How does an antibody grip a surface that mixes charged side chains with oily ones? Burying a charge costs it its water, so it needs a partner, while hydrocarbon needs a close fit. Our target, a bacterial nuclear transport factor 2 family protein, poses both problems at one site.

Target sequence: MTDAAAVEAALYGVATALDSRDWAALGAAFADDAHGYGVDGRAAIVAQVQAHLGGCGPSQHLIGNLRVTVDGDTARSLAYARVFHVGAGDAADAVYECMGEYSDTWARAPEGWRLTRRRFTIAIERGDRGVLRPG

Starting antibody variable domains: VH: EVQLVESGGGLVQPGGSLKLSCAASGFSYNINPSNWVRQAPGKGLEWVARIEFNPPVYDTYYADSVKDRFTISRDDSKNTAYLQMNNLKTEDTAVYYCARPGSFGGFSLAYWGQGTLVTVSS VL: QTVVTQEPSLTVSPGGTVTLTCGSSTGAITDDDDANWVQQKPGQAPRGLIGSTNSRVSGTPARFSGSLLGGKAALTLSGVQPEDEAEYYCLLDLSKYWVFGGGTKLTVL

Folding the sequences together gives this model.
Amino acid sequence: MTDAAAVEAALYGVATALDSRDWAALGAAFADDAHGYGVDGRAAIVAQVQAHLGGCGPSQHLIGNLRVTVDGDTARSLAYARVFHVGAGDAADAVYECMGEYSDTWARAPEGWRLTRRRFTIAIERGDRGVLRPG
Amino acid sequence: EVQLVESGGGLVQPGGSLKLSCAASGFSYNINPSNWVRQAPGKGLEWVARIEFNPPVYDTYYADSVKDRFTISRDDSKNTAYLQMNNLKTEDTAVYYCARPGSFGGFSLAYWGQGTLVTVSS
Amino acid sequence: QTVVTQEPSLTVSPGGTVTLTCGSSTGAITDDDDANWVQQKPGQAPRGLIGSTNSRVSGTPARFSGSLLGGKAALTLSGVQPEDEAEYYCLLDLSKYWVFGGGTKLTVL
Repeated sequence: MTDAAAVEAALYGVATALDSRDWAALGAAFADDAHGYGVDGRAAIVAQVQAHLGGCGPSQHLIGNLRVTVDGDTARSLAYARVFHVGAGDAADAVYECMGEYSDTWARAPEGWRLTRRRFTIAIERGDRGVLRPG
Repeated sequence: EVQLVESGGGLVQPGGSLKLSCAASGFSYNINPSNWVRQAPGKGLEWVARIEFNPPVYDTYYADSVKDRFTISRDDSKNTAYLQMNNLKTEDTAVYYCARPGSFGGFSLAYWGQGTLVTVSS
Repeated sequence: QTVVTQEPSLTVSPGGTVTLTCGSSTGAITDDDDANWVQQKPGQAPRGLIGSTNSRVSGTPARFSGSLLGGKAALTLSGVQPEDEAEYYCLLDLSKYWVFGGGTKLTVL
């Protein structure tokens, strides 16, 4: 497997972890001192995601148009994301959809590639942001 | 047509506070990043702060010179970004501009307001 | 702390060609870096010219082009006009910080 293919696989793994609410897998995808979702640090990132996705119903992070650049033990990736969220409980009839691009940086670690910085540039959103809430 | 209009500048004593506003029109529902850039009299441009929507939260960034004293925020219902400036110092004296990218993706300061003057003087 | 360096001043004749450069104290600027160029005329607000290293902002004249050159970001003006006399700032995206260069004063004589 090439380094670029390994980064691609790791990127898809993050999307799967988000959609399955696998918080352990999500945490394992980030470096200890990573920045993402408005916070610094792996534990803080997982807590931040939980605070907004933990109370959602079904979601799907569809990843495409991937471009990966590898430079030794670091990498950068750009990917389009189309994300659907359906509400849960009293929000079950609501949806939130956003589309944009992840701009991510990665570092090689013994267990595989780890995100060091995740930045999402949103282009399109539809629906009710209130769908995104804690469980 | 895209417009950015800053307001809230004025004269304030050292240690004081001001809140700047940047009203935007002609952009999509305020999803583009917002930046504050300042220019001290006779000096160059200095980036101050940035806020971008990174669902489900806003991600904020600050220059070291203003970190812990300034807070950037935005209110999407008003299509307006804000810069709360606390514990102002004389070196904060500048024209404050807001600036935004022109297109999706990328970091670009394509559109600028006309600026609002902040004077910190005893 | 990263320093972004530009020529303090340059002079060019009308119709001539000039290249302004932008360097980083932390290393070469690469294809993956996003350099931005901003124009400011005396007494006026700044105006965006180039983003993402080589993409013209809507309304930027075709005589302005951006590129990478020898590990630096470059702004090239071909067929310079008198109205191009201004100060030009480079802005670099350094992950958690955005840093302006000191600016280049372009004189058209």

Numbering runs sequentially along each chain. Binder residues are marked heavy or light, and all others are the target's. Every structure here is predicted, and every outcome comes from comparing computed interfaces rather than from measurement.

At the start, heavy CDR-H2 lies against target Phe120 and Ile122, while acidic binder residues pair with target arginines. Each mutant is made from the parent, the best design so far.

## Mutant 1

If heavy F104G is adopted, is it worth keeping for binding?

Result: Not especially; predicted binding barely changes, and the parent stays.

Heavy Phe104, in CDR-H3, rests on target Thr121, Ile122 and Ala123, whereas glycine makes no lasting contact. The ring apparently contributes little, despite touching the target.

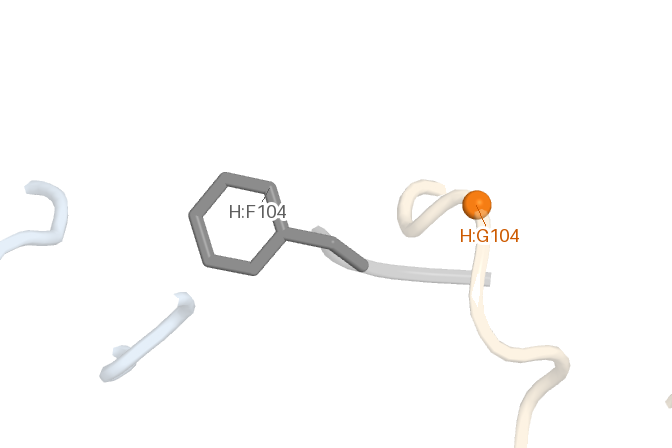
Heavy F104G, with the old side chain gray and the new residue orange; target residues, blue in close-ups, are too distant to appear here. Throughout, dashed lines are the polar contacts of just the one model drawn; a bond that most other predictions lack is treated as absent in the text.

## Mutant 2

May I ask whether heavy F53Y is bad news for binding?

Result: Neither good nor bad, by prediction, so we keep the parent.

Either ring at this CDR-H2 position lies against target Ile122 and Arg129. The added hydroxyl seems tolerated but finds no evident partner.

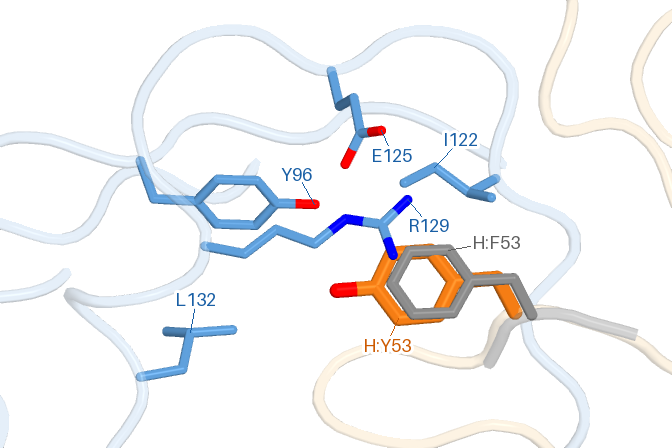
Heavy F53Y beside target Tyr96, Ile122, Glu125, Arg129 and Leu132.

## Mutant 3

Would swapping the parent for the mutant with heavy I31F, heavy V57T and light K96T improve our hit?

Result: No, a large predicted setback.

In the parent, heavy Ile31 touches target Ile122 and Ala123, heavy Val57 meets target Tyr37 and Gln48, and light Lys96 forms a salt bridge with target Asp40. The mutant cannot be placed reliably. Added bulk, added polarity or the lost charge could each be responsible.

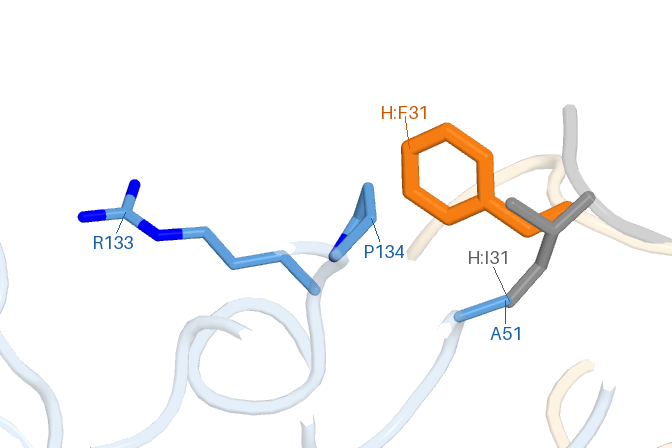
Heavy I31F, with the parent overlaid on the new pose, near target Ala51, Arg133 and Pro134.

## Mutant 4

What is your best estimate: do heavy F53M, light D32G and light D93K strengthen, weaken or preserve binding?

Result: They weaken it greatly, by this estimate.

The parent's light Asp32 and light Asp93 pair with target Arg76 and Arg119, respectively. No trustworthy pose emerges for the mutant. Removing one charge and reversing another beside arginines is plausibly costly, though the heavy chain also loses a ring.

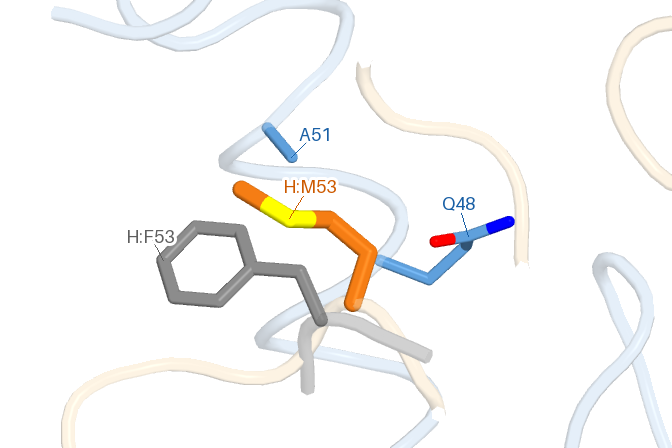
Heavy F53M, with the parent overlaid, near target Gln48 and Ala51.

## Mutant 5

Would light D32A and light D34E be worth keeping?

Result: Yes, predicted binding improves, and this becomes the parent.

In CDR-L1, light Ala32 gives up the salt bridge to target Arg76 but still touches it and hydrogen-bonds to it through the backbone. Light Glu34 reaches target Leu78, where the shorter aspartate had no stable contact. That reach may outweigh its nearness to the like-charged target Glu101, but the two edits are not tested apart.

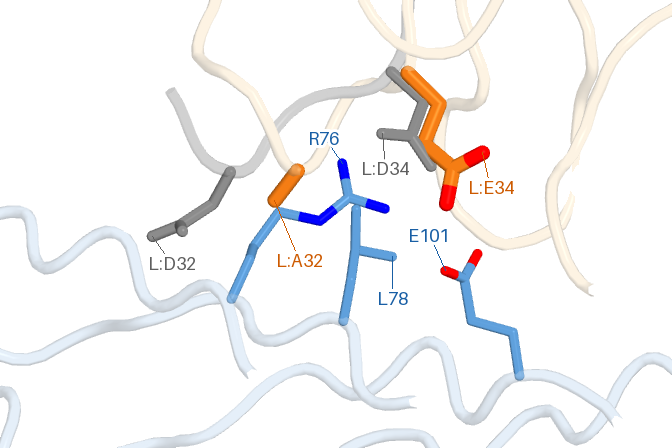
Light D32A and D34E, with the parent overlaid, beside target Arg76, Leu78 and Glu101.

## Mutant 6

Are heavy I31A, heavy P55L and light S95V bad news for binding?

Result: Yes, the prediction is bad news.

Heavy Ala31 only grazes the target, where isoleucine sat against Ile122 and Glu125. Heavy Leu55 keeps target Ile122 but trades Phe120 for Arg129 and Leu132, and light Val95 gains target His35. Lost packing, or the loss of proline's restraint on the loop, may outweigh these gains.

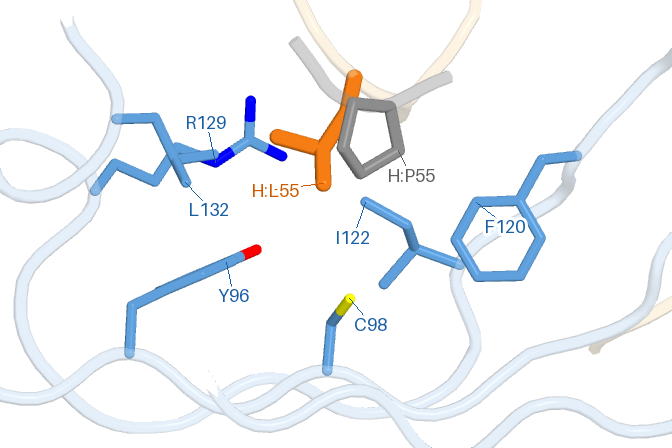
Heavy P55L among target residues including Phe120, Ile122, Arg129 and Leu132.

## Mutant 7

Would trading the parent for heavy V57I with light S95T improve our hit?

Result: Yes, a large predicted improvement, and we carry both forward.

The pose shifts, and heavy Ile57 touches target His52 as well as Tyr37. In CDR-L3, light Ser95 offered a backbone hydrogen bond to target Arg117; threonine nestles against His35 and Arg117 and bonds through its backbone to Arg119. Heavy Tyr61 also gains a hydrogen bond to target His35. Each edit adds one carbon, and this comparison cannot say which matters.

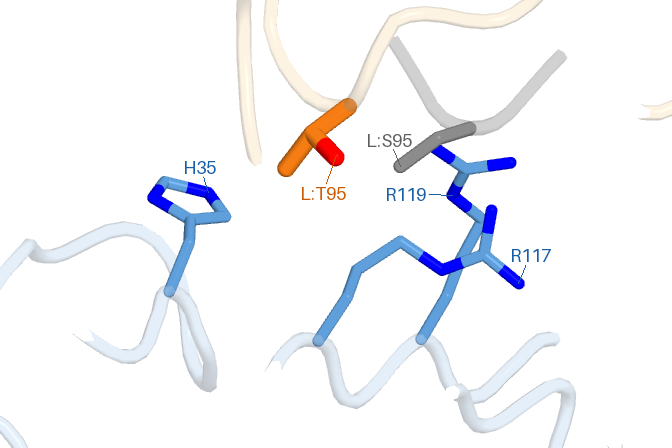
Light S95T beside target His35, Arg117 and Arg119.

## Mutant 8

Do you expect heavy I31L and heavy P33I to strengthen, weaken or preserve binding?

Result: They weaken it, as modelled.

Heavy Leu31 lies closer to target Ile122 and Ala123 than isoleucine did, and heavy Ile33 keeps proline's contact with Thr121. CDR-H1 gains backbone hydrogen bonds to this target strand while heavy Glu52 and heavy Phe53 lose their hydrogen bonds to it. One loop seems to gain at its neighbour's expense.

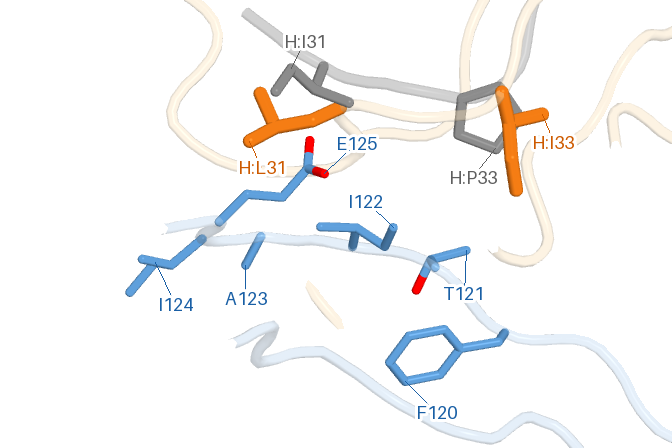
Heavy I31L and P33I along target Phe120 through Glu125.

## Mutant 9

If we adopt heavy I57V and light K96S, are they worth keeping?

Result: No, predicted binding declines sharply.

Heavy Val57 only brushes target Tyr37 and His52, against which isoleucine rested. Light Ser96 loses lysine's contact with target His35 and its salt bridge to Asp40. A short, neutral side chain cannot replace that charge pair, but either edit could be responsible on this evidence.

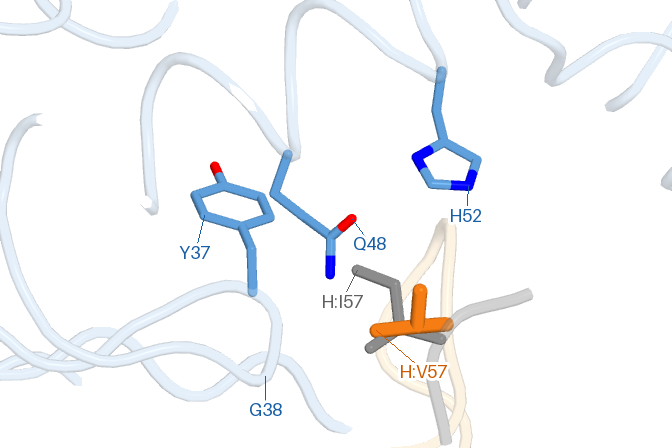
Heavy I57V near target Tyr37, Gly38, Gln48 and His52.

## Mutant 10

May I ask whether heavy N54Q with light D93E spells bad news?

Result: Yes, it does for predicted binding.

Both edits lengthen a side chain while keeping its chemistry. Heavy Gln54 settles on target Phe120, which asparagine scarcely reached, but light Glu93 loses aspartate's salt bridges to Arg117 and Arg119. The placement of that charge may matter as much as its sign.

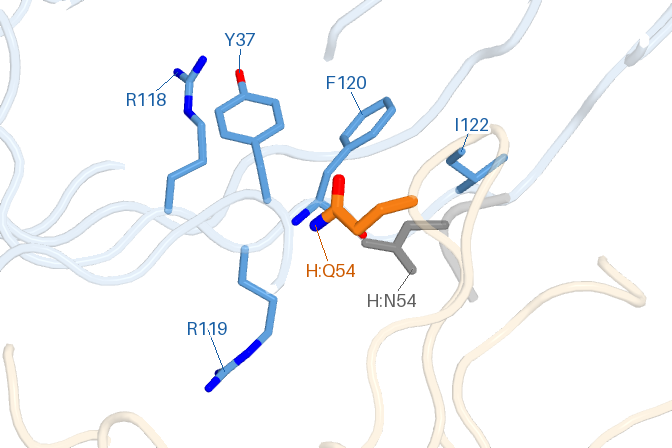
Heavy N54Q near target residues including Tyr37, Phe120 and Ile122.

## Mutant 11

Would replacing the parent with the heavy I57V mutant improve our hit?

Result: Yes, a predicted improvement, and our new parent.

Valine merely skims target His52 and gives up Tyr37, so its own contacts do not explain the gain. Elsewhere, heavy Ile31 regains target Ile122 and heavy Phe53 regains Arg129.

This design differs from mutant 5 only by light S95T, so threonine earns the credit in mutant 7. It differs from mutant 9 only by keeping light Lys96, so light K96S accounts for that decline.

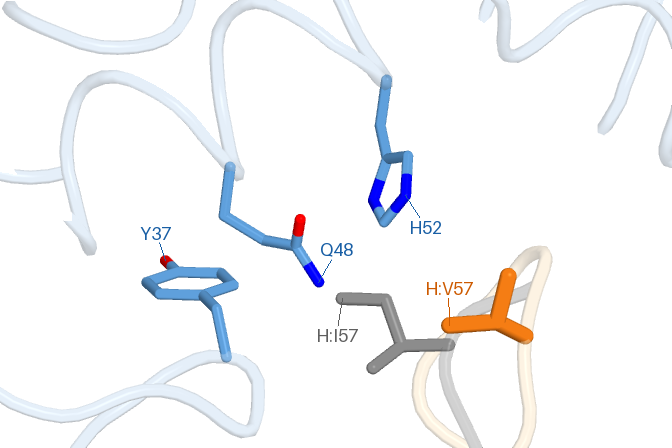
Heavy I57V beside target Tyr37, Gln48 and His52.

## Mutant 12

By your estimate, do heavy N32D and heavy F107Y strengthen, weaken or preserve binding?

Result: They weaken it, by this calculation.

Heavy Asp32 just reaches target Ile122, where asparagine had no regular contact, and heavy Tyr107 loses phenylalanine's faint touch on Arg119. Such small contact changes leave the loss unexplained.

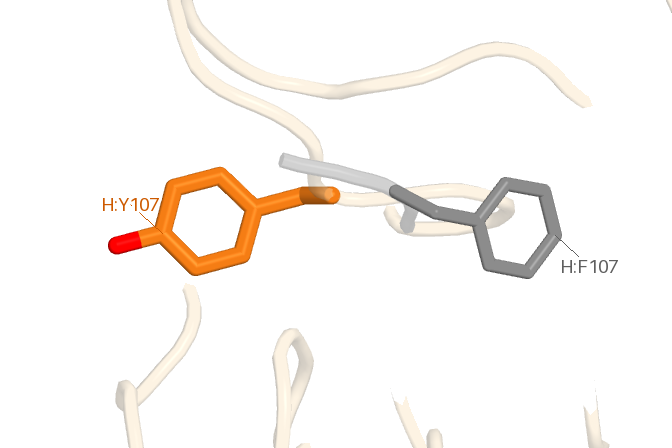
Heavy F107Y, with the parent overlaid and no target residue near enough to draw.

## Mutant 13

Would heavy N54Q together with heavy F107Y be worth adopting?

Result: No, modelled binding declines.

In this parent, heavy Asn54 touches target Tyr37 and hydrogen-bonds to its backbone; glutamine moves both interactions to Phe120. Heavy Tyr107 leaves the edge of target Arg119 for Leu78 and Ser103. New contacts do not guarantee a gain, and neither edit can be singled out.

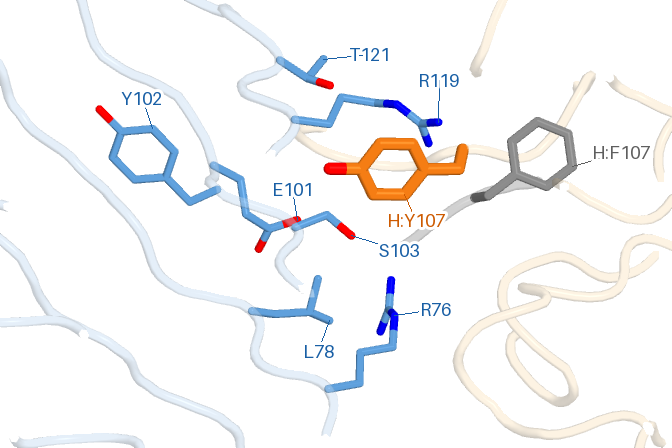
Heavy F107Y among target residues including Leu78, Ser103 and Arg119.

## Mutant 14

Is heavy I31T with heavy F107Y bad news for the binder?

Result: Yes, very bad news for predicted binding.

Heavy Thr31 replaces isoleucine's nonpolar contact on target Ile122 with hydrogen bonds to the backbone of Ile122 and Ala123. Heavy Tyr107 meets target Leu78, and heavy Asn54 loses Tyr37. The new polar bonds may draw the loops into a poorer arrangement, although the tyrosine could share the blame.

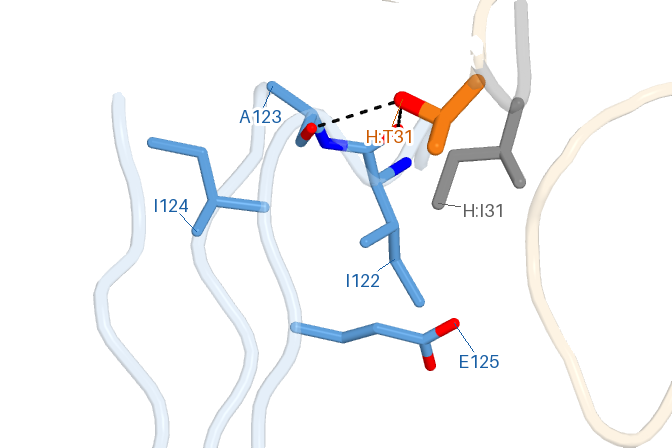
Heavy I31T beside target Ile122, Ala123, Ile124 and Glu125.

## Mutant 15

Would exchanging the parent for heavy I31M, heavy F104G and light D31S improve our hit?

Result: Yes, a computed improvement, and all three are kept.

Heavy Met31 touches target Ile122 more lightly than isoleucine did, and heavy Gly104 removes a ring that had no persistent contact in this parent. Light Asp31 hardly reached target Thr69 and Arg76; serine sits against both and hydrogen-bonds to Asp71 through side chain and backbone. Removing a negative charge plausibly lets the loop approach that acidic residue, though the edit is not isolated.

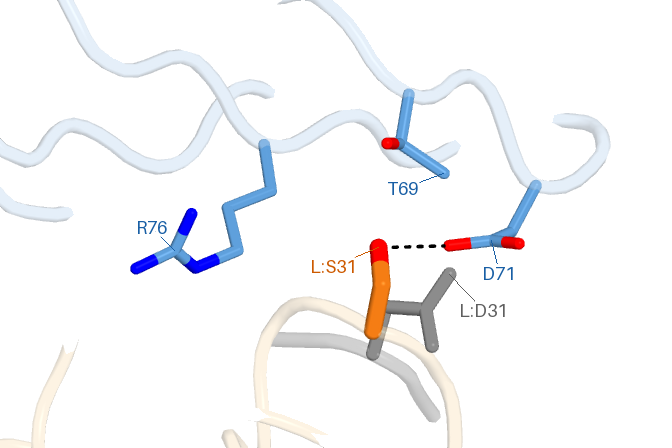
Light D31S beside target Thr69, Asp71 and Arg76.

## What the target wants

Mutant 15 is the best design overall, with a confidently modelled interface and far better predicted binding than the start. It carries heavy I31M and F104G, and light D31S, D32A, D34E and S95T.

Final sequence: VH: EVQLVESGGGLVQPGGSLKLSCAASGFSYNMNPSNWVRQAPGKGLEWVARIEFNPPVYDTYYADSVKDRFTISRDDSKNTAYLQMNNLKTEDTAVYYCARPGSGGGFSLAYWGQGTLVTVSS VL: QTVVTQEPSLTVSPGGTVTLTCGSSTGAITSADEANWVQQKPGQAPRGLIGSTNSRVSGTPARFSGSLLGGKAALTLSGVQPEDEAEYYCLLDLTKYWVFGGGTKLTVL

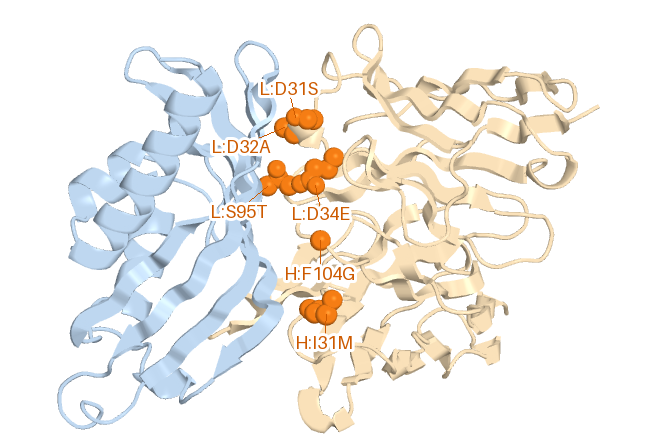
The final complex, with the target pale blue, the binder pale orange and side chains that differ from the start as orange spheres.

The predictions most clearly favor two CDR-L3 residues: light Thr95, whose small branched side chain fits against target His35 and Arg117, and light Lys96, whose positive charge reaches Asp40. With less direct evidence, they favor acids facing the target's arginines: light Asp93 at Arg117 and Arg119, light Glu34 at Arg76 and Arg117, and heavy Glu52, never varied, at Arg119. Near target Asp71, they lean toward a small, neutral hydrogen-bond donor such as light Ser31.

On the more hydrophobic side, they favor an aromatic ring at heavy 53 against target Ile122 and Arg129, proline at heavy 55 against Phe120, and valine over isoleucine at heavy 57. The ring at heavy 104 appears dispensable.

The predictions argue against removing the charge at light 96, and against reversing or extending the one at light 93. Heavy N54Q and heavy F107Y appear only in losing combinations, so both deserve caution, though neither is tested alone.